User: The target is a bacterial EndoU nuclease domain-containing protein from Bacteroidota, and the binder is an antibody Fv.

Target: MFPATWSNSKIMHAVSNVAINNQWVQQTGRAGAALTRSGHPVRFVVEGIYEGTKIRVIMTHTEIITAFTIR

Starting antibody, numbered sequentially along each chain: VH: EVQLVESGGSVVQPGRALRLSCAASGITFIFGGEYWVRQAPGKGLEWLGVIGIPPDYIYYADSVKGRFTISRDNSKNTLYLQMNSLRIEDTAVYYCAKITPSVDEGFRRNVVWGQGTTVTVSS VL: QSVLTQPRSVSGSPGQSVTISCTGTSSDIGGYNEVSWYQQHPGKAPKFMIYDVSKRASGVPDRFSGSKSGNTASLIISGLQAEDEADYYCSSAASDTTWVFGGGTQLTVL

Predicted starting complex, target first:
Amino acid sequence: MFPATWSNSKIMHAVSNVAINNQWVQQTGRAGAALTRSGHPVRFVVEGIYEGTKIRVIMTHTEIITAFTIR
Amino acid sequence: EVQLVESGGSVVQPGRALRLSCAASGITFIFGGEYWVRQAPGKGLEWLGVIGIPPDYIYYADSVKGRFTISRDNSKNTLYLQMNSLRIEDTAVYYCAKITPSVDEGFRRNVVWGQGTTVTVSS
Amino acid sequence: QSVLTQPRSVSGSPGQSVTISCTGTSSDIGGYNEVSWYQQHPGKAPKFMIYDVSKRASGVPDRFSGSKSGNTASLIISGLQAEDEADYYCSSAASDTTWVFGGGTQLTVL
Repeated sequence: MFPATWSNSKIMHAVSNVAINNQWVQQTGRAGAALTRSGHPVRFVVEGIYEGTKIRVIMTHTEIITAFTIR
Repeated sequence: EVQLVESGGSVVQPGRALRLSCAASGITFIFGGEYWVRQAPGKGLEWLGVIGIPPDYIYYADSVKGRFTISRDNSKNTLYLQMNSLRIEDTAVYYCAKITPSVDEGFRRNVVWGQGTTVTVSS
Repeated sequence: QSVLTQPRSVSGSPGQSVTISCTGTSSDIGGYNEVSWYQQHPGKAPKFMIYDVSKRASGVPDRFSGSKSGNTASLIISGLQAEDEADYYCSSAASDTTWVFGGGTQLTVL
């Protein structure tokens, strides 16, 4: 759960900061592929810390799919 | 609220160049892929290209490859379309579109469109 | 031009259901689950309606639904209303890095 004091705008700012400043780890599909066998974009996991909160982001090349806090 | 405003459309002669801008407001960073789409008078939509979250993810439709260049300036929240060697068939309304997930709906996909900017290529 | 074929026009009466088809190949609609639908009223920008074949975009009424079978995607509009009169475009991934639109379908509400 994101900090209760964070607005939706701040959540998106934090998530985007993590996504652009940390290493992407491919989660689905073959290395270097854009789509999985089922025809969905391959996904990446990106993790980082923003203002003391550790965040995991699931994303594609064009979309942030979801994000959440981790211990 | 995310809003997109295109600008830079004008009337130009064939062979000239033009740069379109797409200014985003309501967000301080670019959070998703961005597209250029055009629509010729009385015709359908034509996808032109995409720039992804990583800035090196850029791809074009064959119809404009080599003549059009997409770029983004994150410090200005602005997407650009550089159009070179313009032809009469490039006459269209040019739209930008941006993927903007909705945080309060579990990051459900949303796509925001600008209102378009008109390019007329005429002798 | 467009590689995705849509009927040029369809019509229906208020309260009826209509289906708009979008036919491609195994190289686009058949091979990818990256099908979207857009609504465009005259003089307006397109509006994002359906993505990933069948998922509704935010704020889209549940009377709009999408599906595909083989190389054909379908937009189904039930409970047709006057404001649904518009042009409808499908789109699909056409490779792992490119997308295409259908030619568009003009929906007339009686």

Where is the site?

Expert: It spans the target's helical face around Met12, strands around Ile64 and loops including His40 and Thr62. Nothing here has been made or assayed; all structures and outcomes are predictions.

User: What happens with heavy-chain Gly33 to Arg and Tyr57 to Asn?

Expert: The design ranks far lower, with no reliable binding arrangement. In the parent sequence, Gly33 forms a backbone hydrogen bond with target Thr62, while Tyr57 rests against target His61 and Thr62. Arginine may crowd this close approach, though losing the ring could also matter.

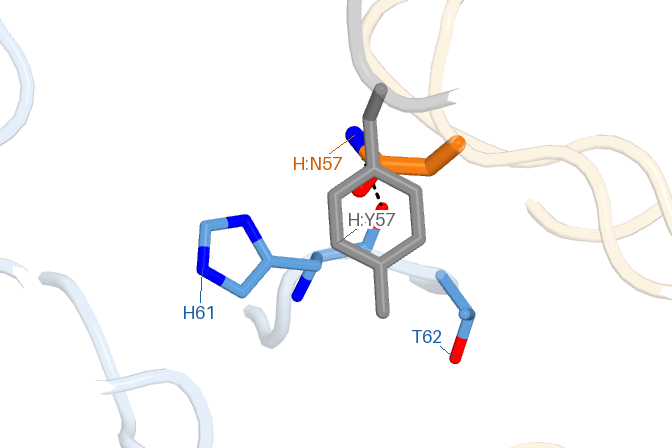
Heavy-chain Tyr57 to Asn near target His61 and Thr62, with the old side chain gray, the new orange and the target blue. Only one of the repeated predictions is pictured each time, with dashes for its possible hydrogen bonds; the discussion ignores those that don't recur across predictions.

User: And heavy-chain Tyr35 to Asn with Phe107 to Val?

Expert: Predicted binding is weaker. Phe107 lies against target Met12, Ile64, Thr66 and Ala67, whereas the smaller valine only grazes Asn8 and Met12. Asn35 loses a faint contact with target Thr62, and the antibody shifts.

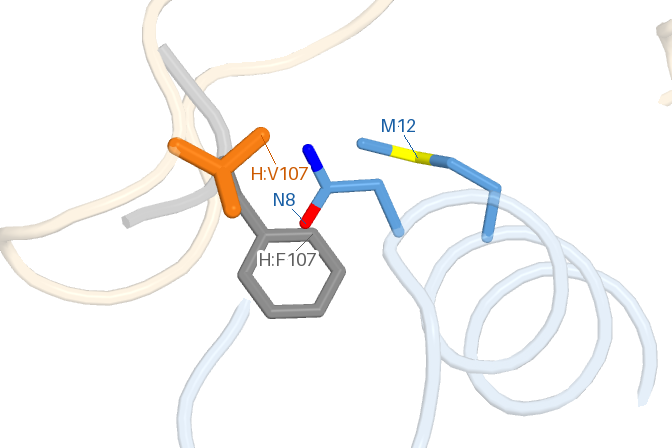
Heavy-chain Phe107 to Val near target Asn8 and Met12, with the old binder overlaid on the new pose.

User: How about heavy-chain Phe29 to Ser and Pro101 to Leu?

Expert: This ranks lower. Ser29 trades packing for a hydrogen bond to target His13. Leu101 adds target Ile64 to its Met12 contact, but heavy-chain Phe107 loses both, possibly cancelling the gain.

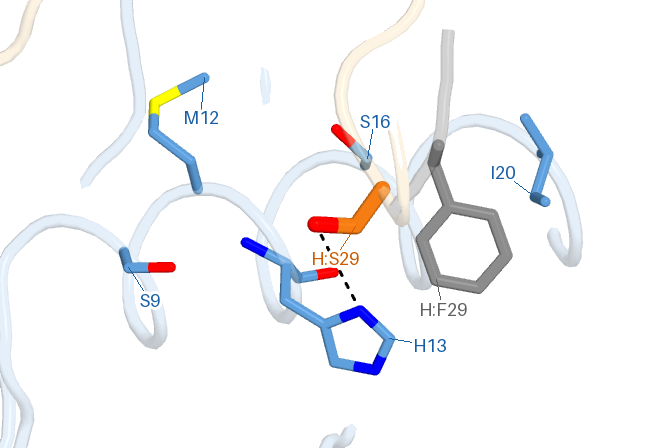
Heavy-chain Phe29 to Ser near target Met12, His13 and Ser16.

User: What about heavy-chain Phe31 to Val and Asp104 to Ser?

Expert: The design is predicted to bind more tightly and becomes the parent sequence. The contacts don't explain why: Val31 only brushes target Met12 and Ile64, where phenylalanine presses on Met12 and Ser16, and position 104 skims target Asn8 either way.

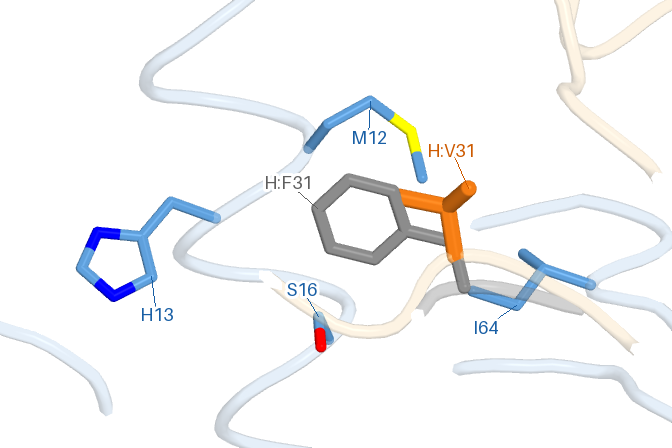
Heavy-chain Phe31 to Val near target Met12, Ser16 and Ile64.

User: Next, heavy-chain Gly33 to Asp and Ile53 to Ser?

Expert: It ranks much lower, without a dependable pose. In the parent sequence, Ile53 covers target Met59, His61 and Thr62 and bonds backbone to backbone with His61. Serine offers little hydrophobic surface, and Asp33 may put a charge in cramped space.

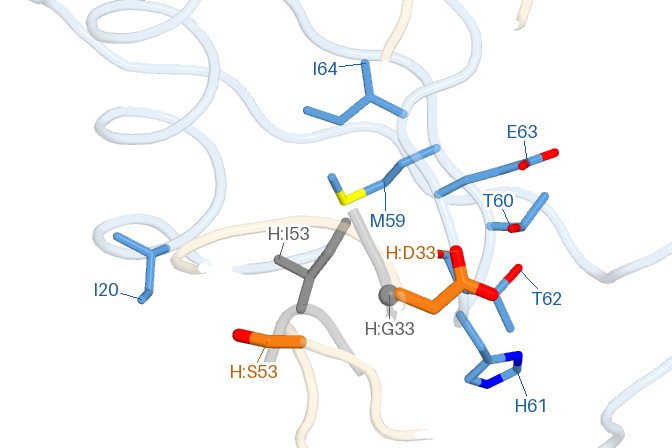
Heavy-chain Ile53 to Ser and Gly33 to Asp beside target Met59 through Ile64.

User: And heavy-chain Gly33 to Thr with Phe107 to Leu?

Expert: Weaker binding is predicted. Thr33 still hydrogen-bonds to the backbone of target Thr62, but Leu107 keeps none of phenylalanine's contacts. Together with the valine result, this suggests that position 107 needs a ring's reach.

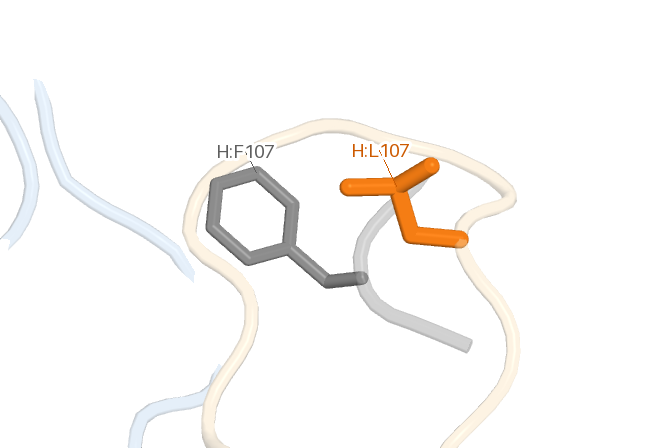
Heavy-chain Phe107 to Leu, with the old binder overlaid on the new pose and no target residue near enough to draw.

User: What of heavy-chain Phe29 to Leu, Val31 to Leu and Ile99 to Thr, plus light-chain Tyr32 to Ile?

Expert: The combination ranks lower. Leu31 reaches target Ser16, Ala19 and Ile64, and Ile32 retains target Leu35, but Leu29 loses target His13. Thr99 replaces packing with a hydrogen bond to target Thr62, while heavy-chain Gly33 loses its bond there. Those losses may outweigh the gains.

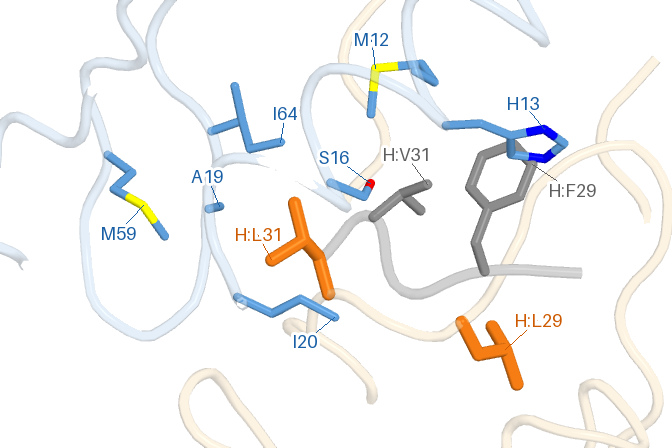
Heavy-chain Val31 to Leu and Phe29 to Leu near target His13, Ser16, Ala19 and Ile64.

User: Suppose we combine heavy-chain Phe29 to Thr and Phe107 to Tyr with light-chain Tyr32 to Ala and Asp96 to Glu?

Expert: The ranking is about level, so the parent sequence stays. Tyr107 keeps a ring against target Thr66 and Ala67, and Thr29 both touches and hydrogen-bonds to target His13. Ala32 gives up target Leu35, which Glu96 picks up.

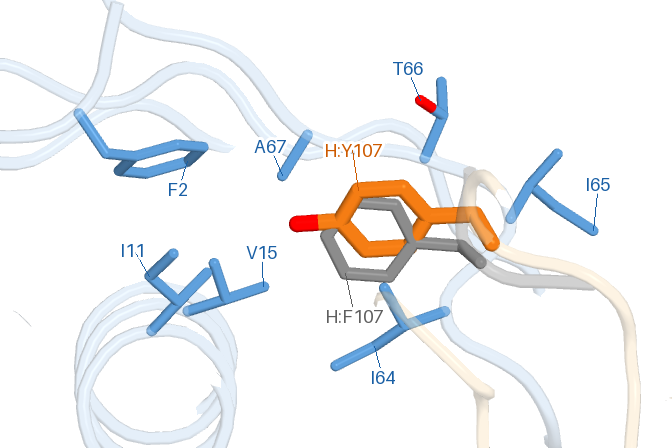
Heavy-chain Phe107 to Tyr near target Ile65, Thr66 and Ala67.

User: And heavy-chain Phe29 to His with light-chain Asp96 to Asn?

Expert: Predicted binding is essentially unchanged. His29 preserves packing on target His13 and adds hydrogen bonds to Ser9 and Ser16; Asn96 touches target Leu35 as well as Ala34. Such bonds may merely replace bonds to water. Neither change is kept.

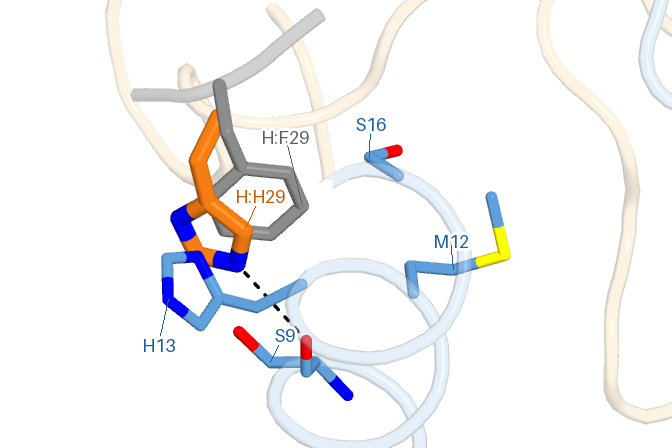
Heavy-chain Phe29 to His near target Ser9, His13 and Ser16.

User: What do heavy-chain Pro54 to Gln and light-chain Ala94 to Arg do?

Expert: They rank higher together, and both carry forward. Gln54 sits against target Trp24 as proline does, and Arg94 gains only a glancing contact with target Leu35. Other contacts come and go, leaving no clear explanation.

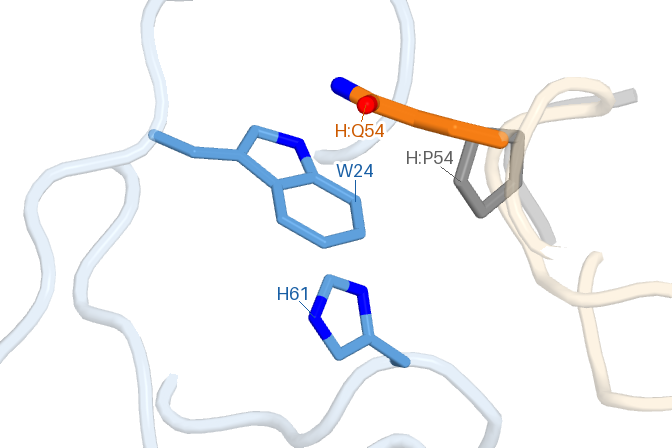
Heavy-chain Pro54 to Gln near target Trp24 and His61.

User: How about heavy-chain Glu34 to Met and Pro101 to Phe?

Expert: The design ranks about the same and is set aside. Heavy-chain position 34 has no lasting contact either way. Phe101 extends from target Met12 to Ile64, without a net benefit in this pairing.

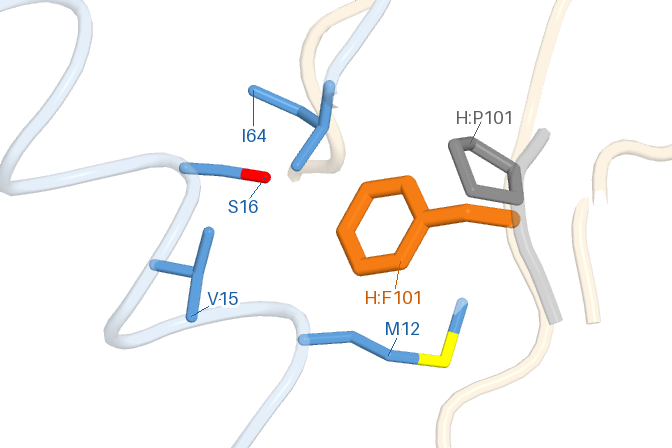
Heavy-chain Pro101 to Phe near target Met12, Val15 and Ile64.

User: And heavy-chain Val31 to Thr, Pro101 to Phe and Arg108 to Thr, with light-chain Glu34 to Tyr?

Expert: Tighter binding is predicted, making this the parent sequence. Thr31 keeps the backbone bond to target Ser16 that valine makes in the previous parent, and adds Ile20. Phe101 covers target Met12, Val15 and Ile64, a hydrophobic patch suited to a ring. Light-chain Tyr34 retains target Pro41 and gains packing and a hydrogen bond with His40. Position 108 stays out of steady contact. No single change can be credited.

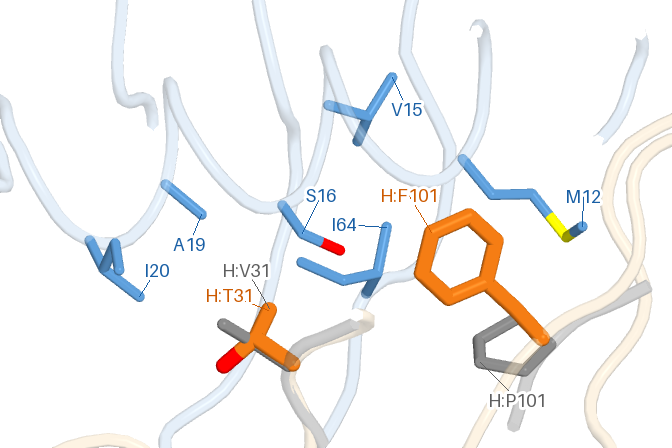
Heavy-chain Val31 to Thr and Pro101 to Phe near target Met12, Val15, Ser16, Ile20 and Ile64.

User: What about heavy-chain Ile30 to Phe and Tyr57 to Phe, with light-chain Tyr34 to Ala and Ser95 to Ile?

Expert: This is expected to bind more weakly. Phe57 preserves tyrosine's contacts and Ile95 reaches target Gly39, but light-chain Ala34 loses target His40 and Pro41. Phe30 touches target Ile20 instead of Met12, and its neighbors lose hydrogen bonds to the helix. Either loss could be responsible.

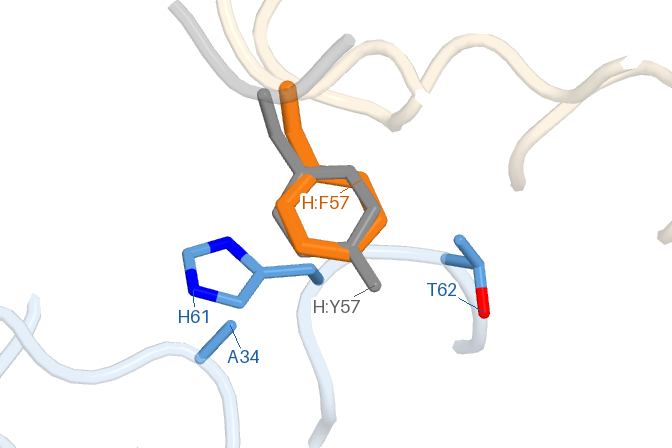
Heavy-chain Tyr57 to Phe near target His61 and Thr62.

User: And heavy-chain Gly33 to Leu, Gln54 to Met, Ser102 to Trp and Val103 to Gln?

Expert: The ranking falls sharply, and no trustworthy pose emerges. Leu33 may obstruct the approach to target Thr62, while polar Gln103 replaces a valine nestled against target Asn8, Ile11 and Met12. The roles of Met54 and bulky Trp102 remain unclear.

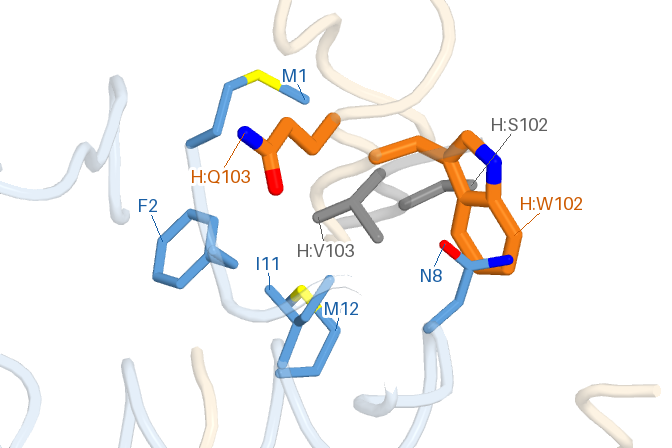
Heavy-chain Val103 to Gln and Ser102 to Trp near target Asn8, Ile11 and Met12.

User: What about heavy-chain Phe29 to Tyr, Phe101 to Tyr and Ser102 to Pro, with light-chain Thr97 to Ser?

Expert: It is predicted to bind far more weakly. Tyr29 loses target Ile20 and a backbone bond to His13. Tyr101 bonds to the backbone of target Ile64 but loses Val15. Pro102 drops a faint contact with target Met12, and Ser97 loosens against target Leu35. The added hydroxyls may suit these nonpolar surfaces poorly, or proline may distort its loop.

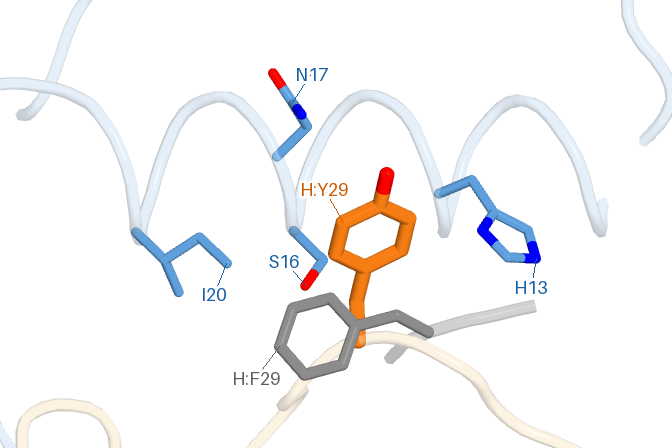
Heavy-chain Phe29 to Tyr near target His13, Ser16 and Ile20.

User: Which design is best overall?

Expert: The one carrying heavy-chain Thr31, Gln54, Phe101, Ser104 and Thr108 with light-chain Tyr34 and Arg94. It ranks far above the start, with a confidently predicted interface.

Its sequence: VH: EVQLVESGGSVVQPGRALRLSCAASGITFITGGEYWVRQAPGKGLEWLGVIGIQPDYIYYADSVKGRFTISRDNSKNTLYLQMNSLRIEDTAVYYCAKITFSVSEGFTRNVVWGQGTTVTVSS VL: QSVLTQPRSVSGSPGQSVTISCTGTSSDIGGYNYVSWYQQHPGKAPKFMIYDVSKRASGVPDRFSGSKSGNTASLIISGLQAEDEADYYCSSARSDTTWVFGGGTQLTVL

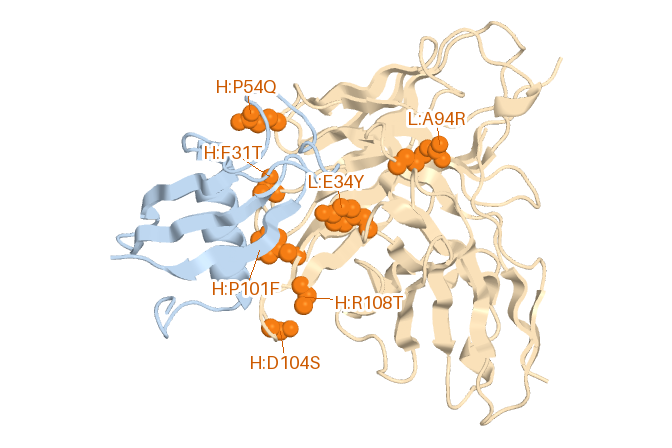
The final complex, with the target pale blue, the binder pale orange and side chains differing from the start as orange spheres.

User: What does this target want from a binder?

Expert: The predictions favor hydrophobic cover for the target's Met12 and Ile64 region, from heavy-chain Phe101, Val103 and an aromatic residue at 107. They also favor heavy-chain Gly33 and Ile53 bonding to the target's backbone at Thr62 and His61, with a ring at heavy-chain 57 alongside. Heavy-chain Arg109 pairs with target Glu63, though it is never varied.

Along the target's helix, small Val or Thr suits heavy-chain 31, and heavy-chain 29 accepts Phe, His or Thr. Light-chain Tyr34 complements target His40 and Pro41.

Since changes always come in groups, these preferences are inferences. The predictions argue against adding a side chain at heavy-chain 33, shrinking heavy-chain 107, or trading hydrophobic packing for polar groups at heavy-chain 53 and 103.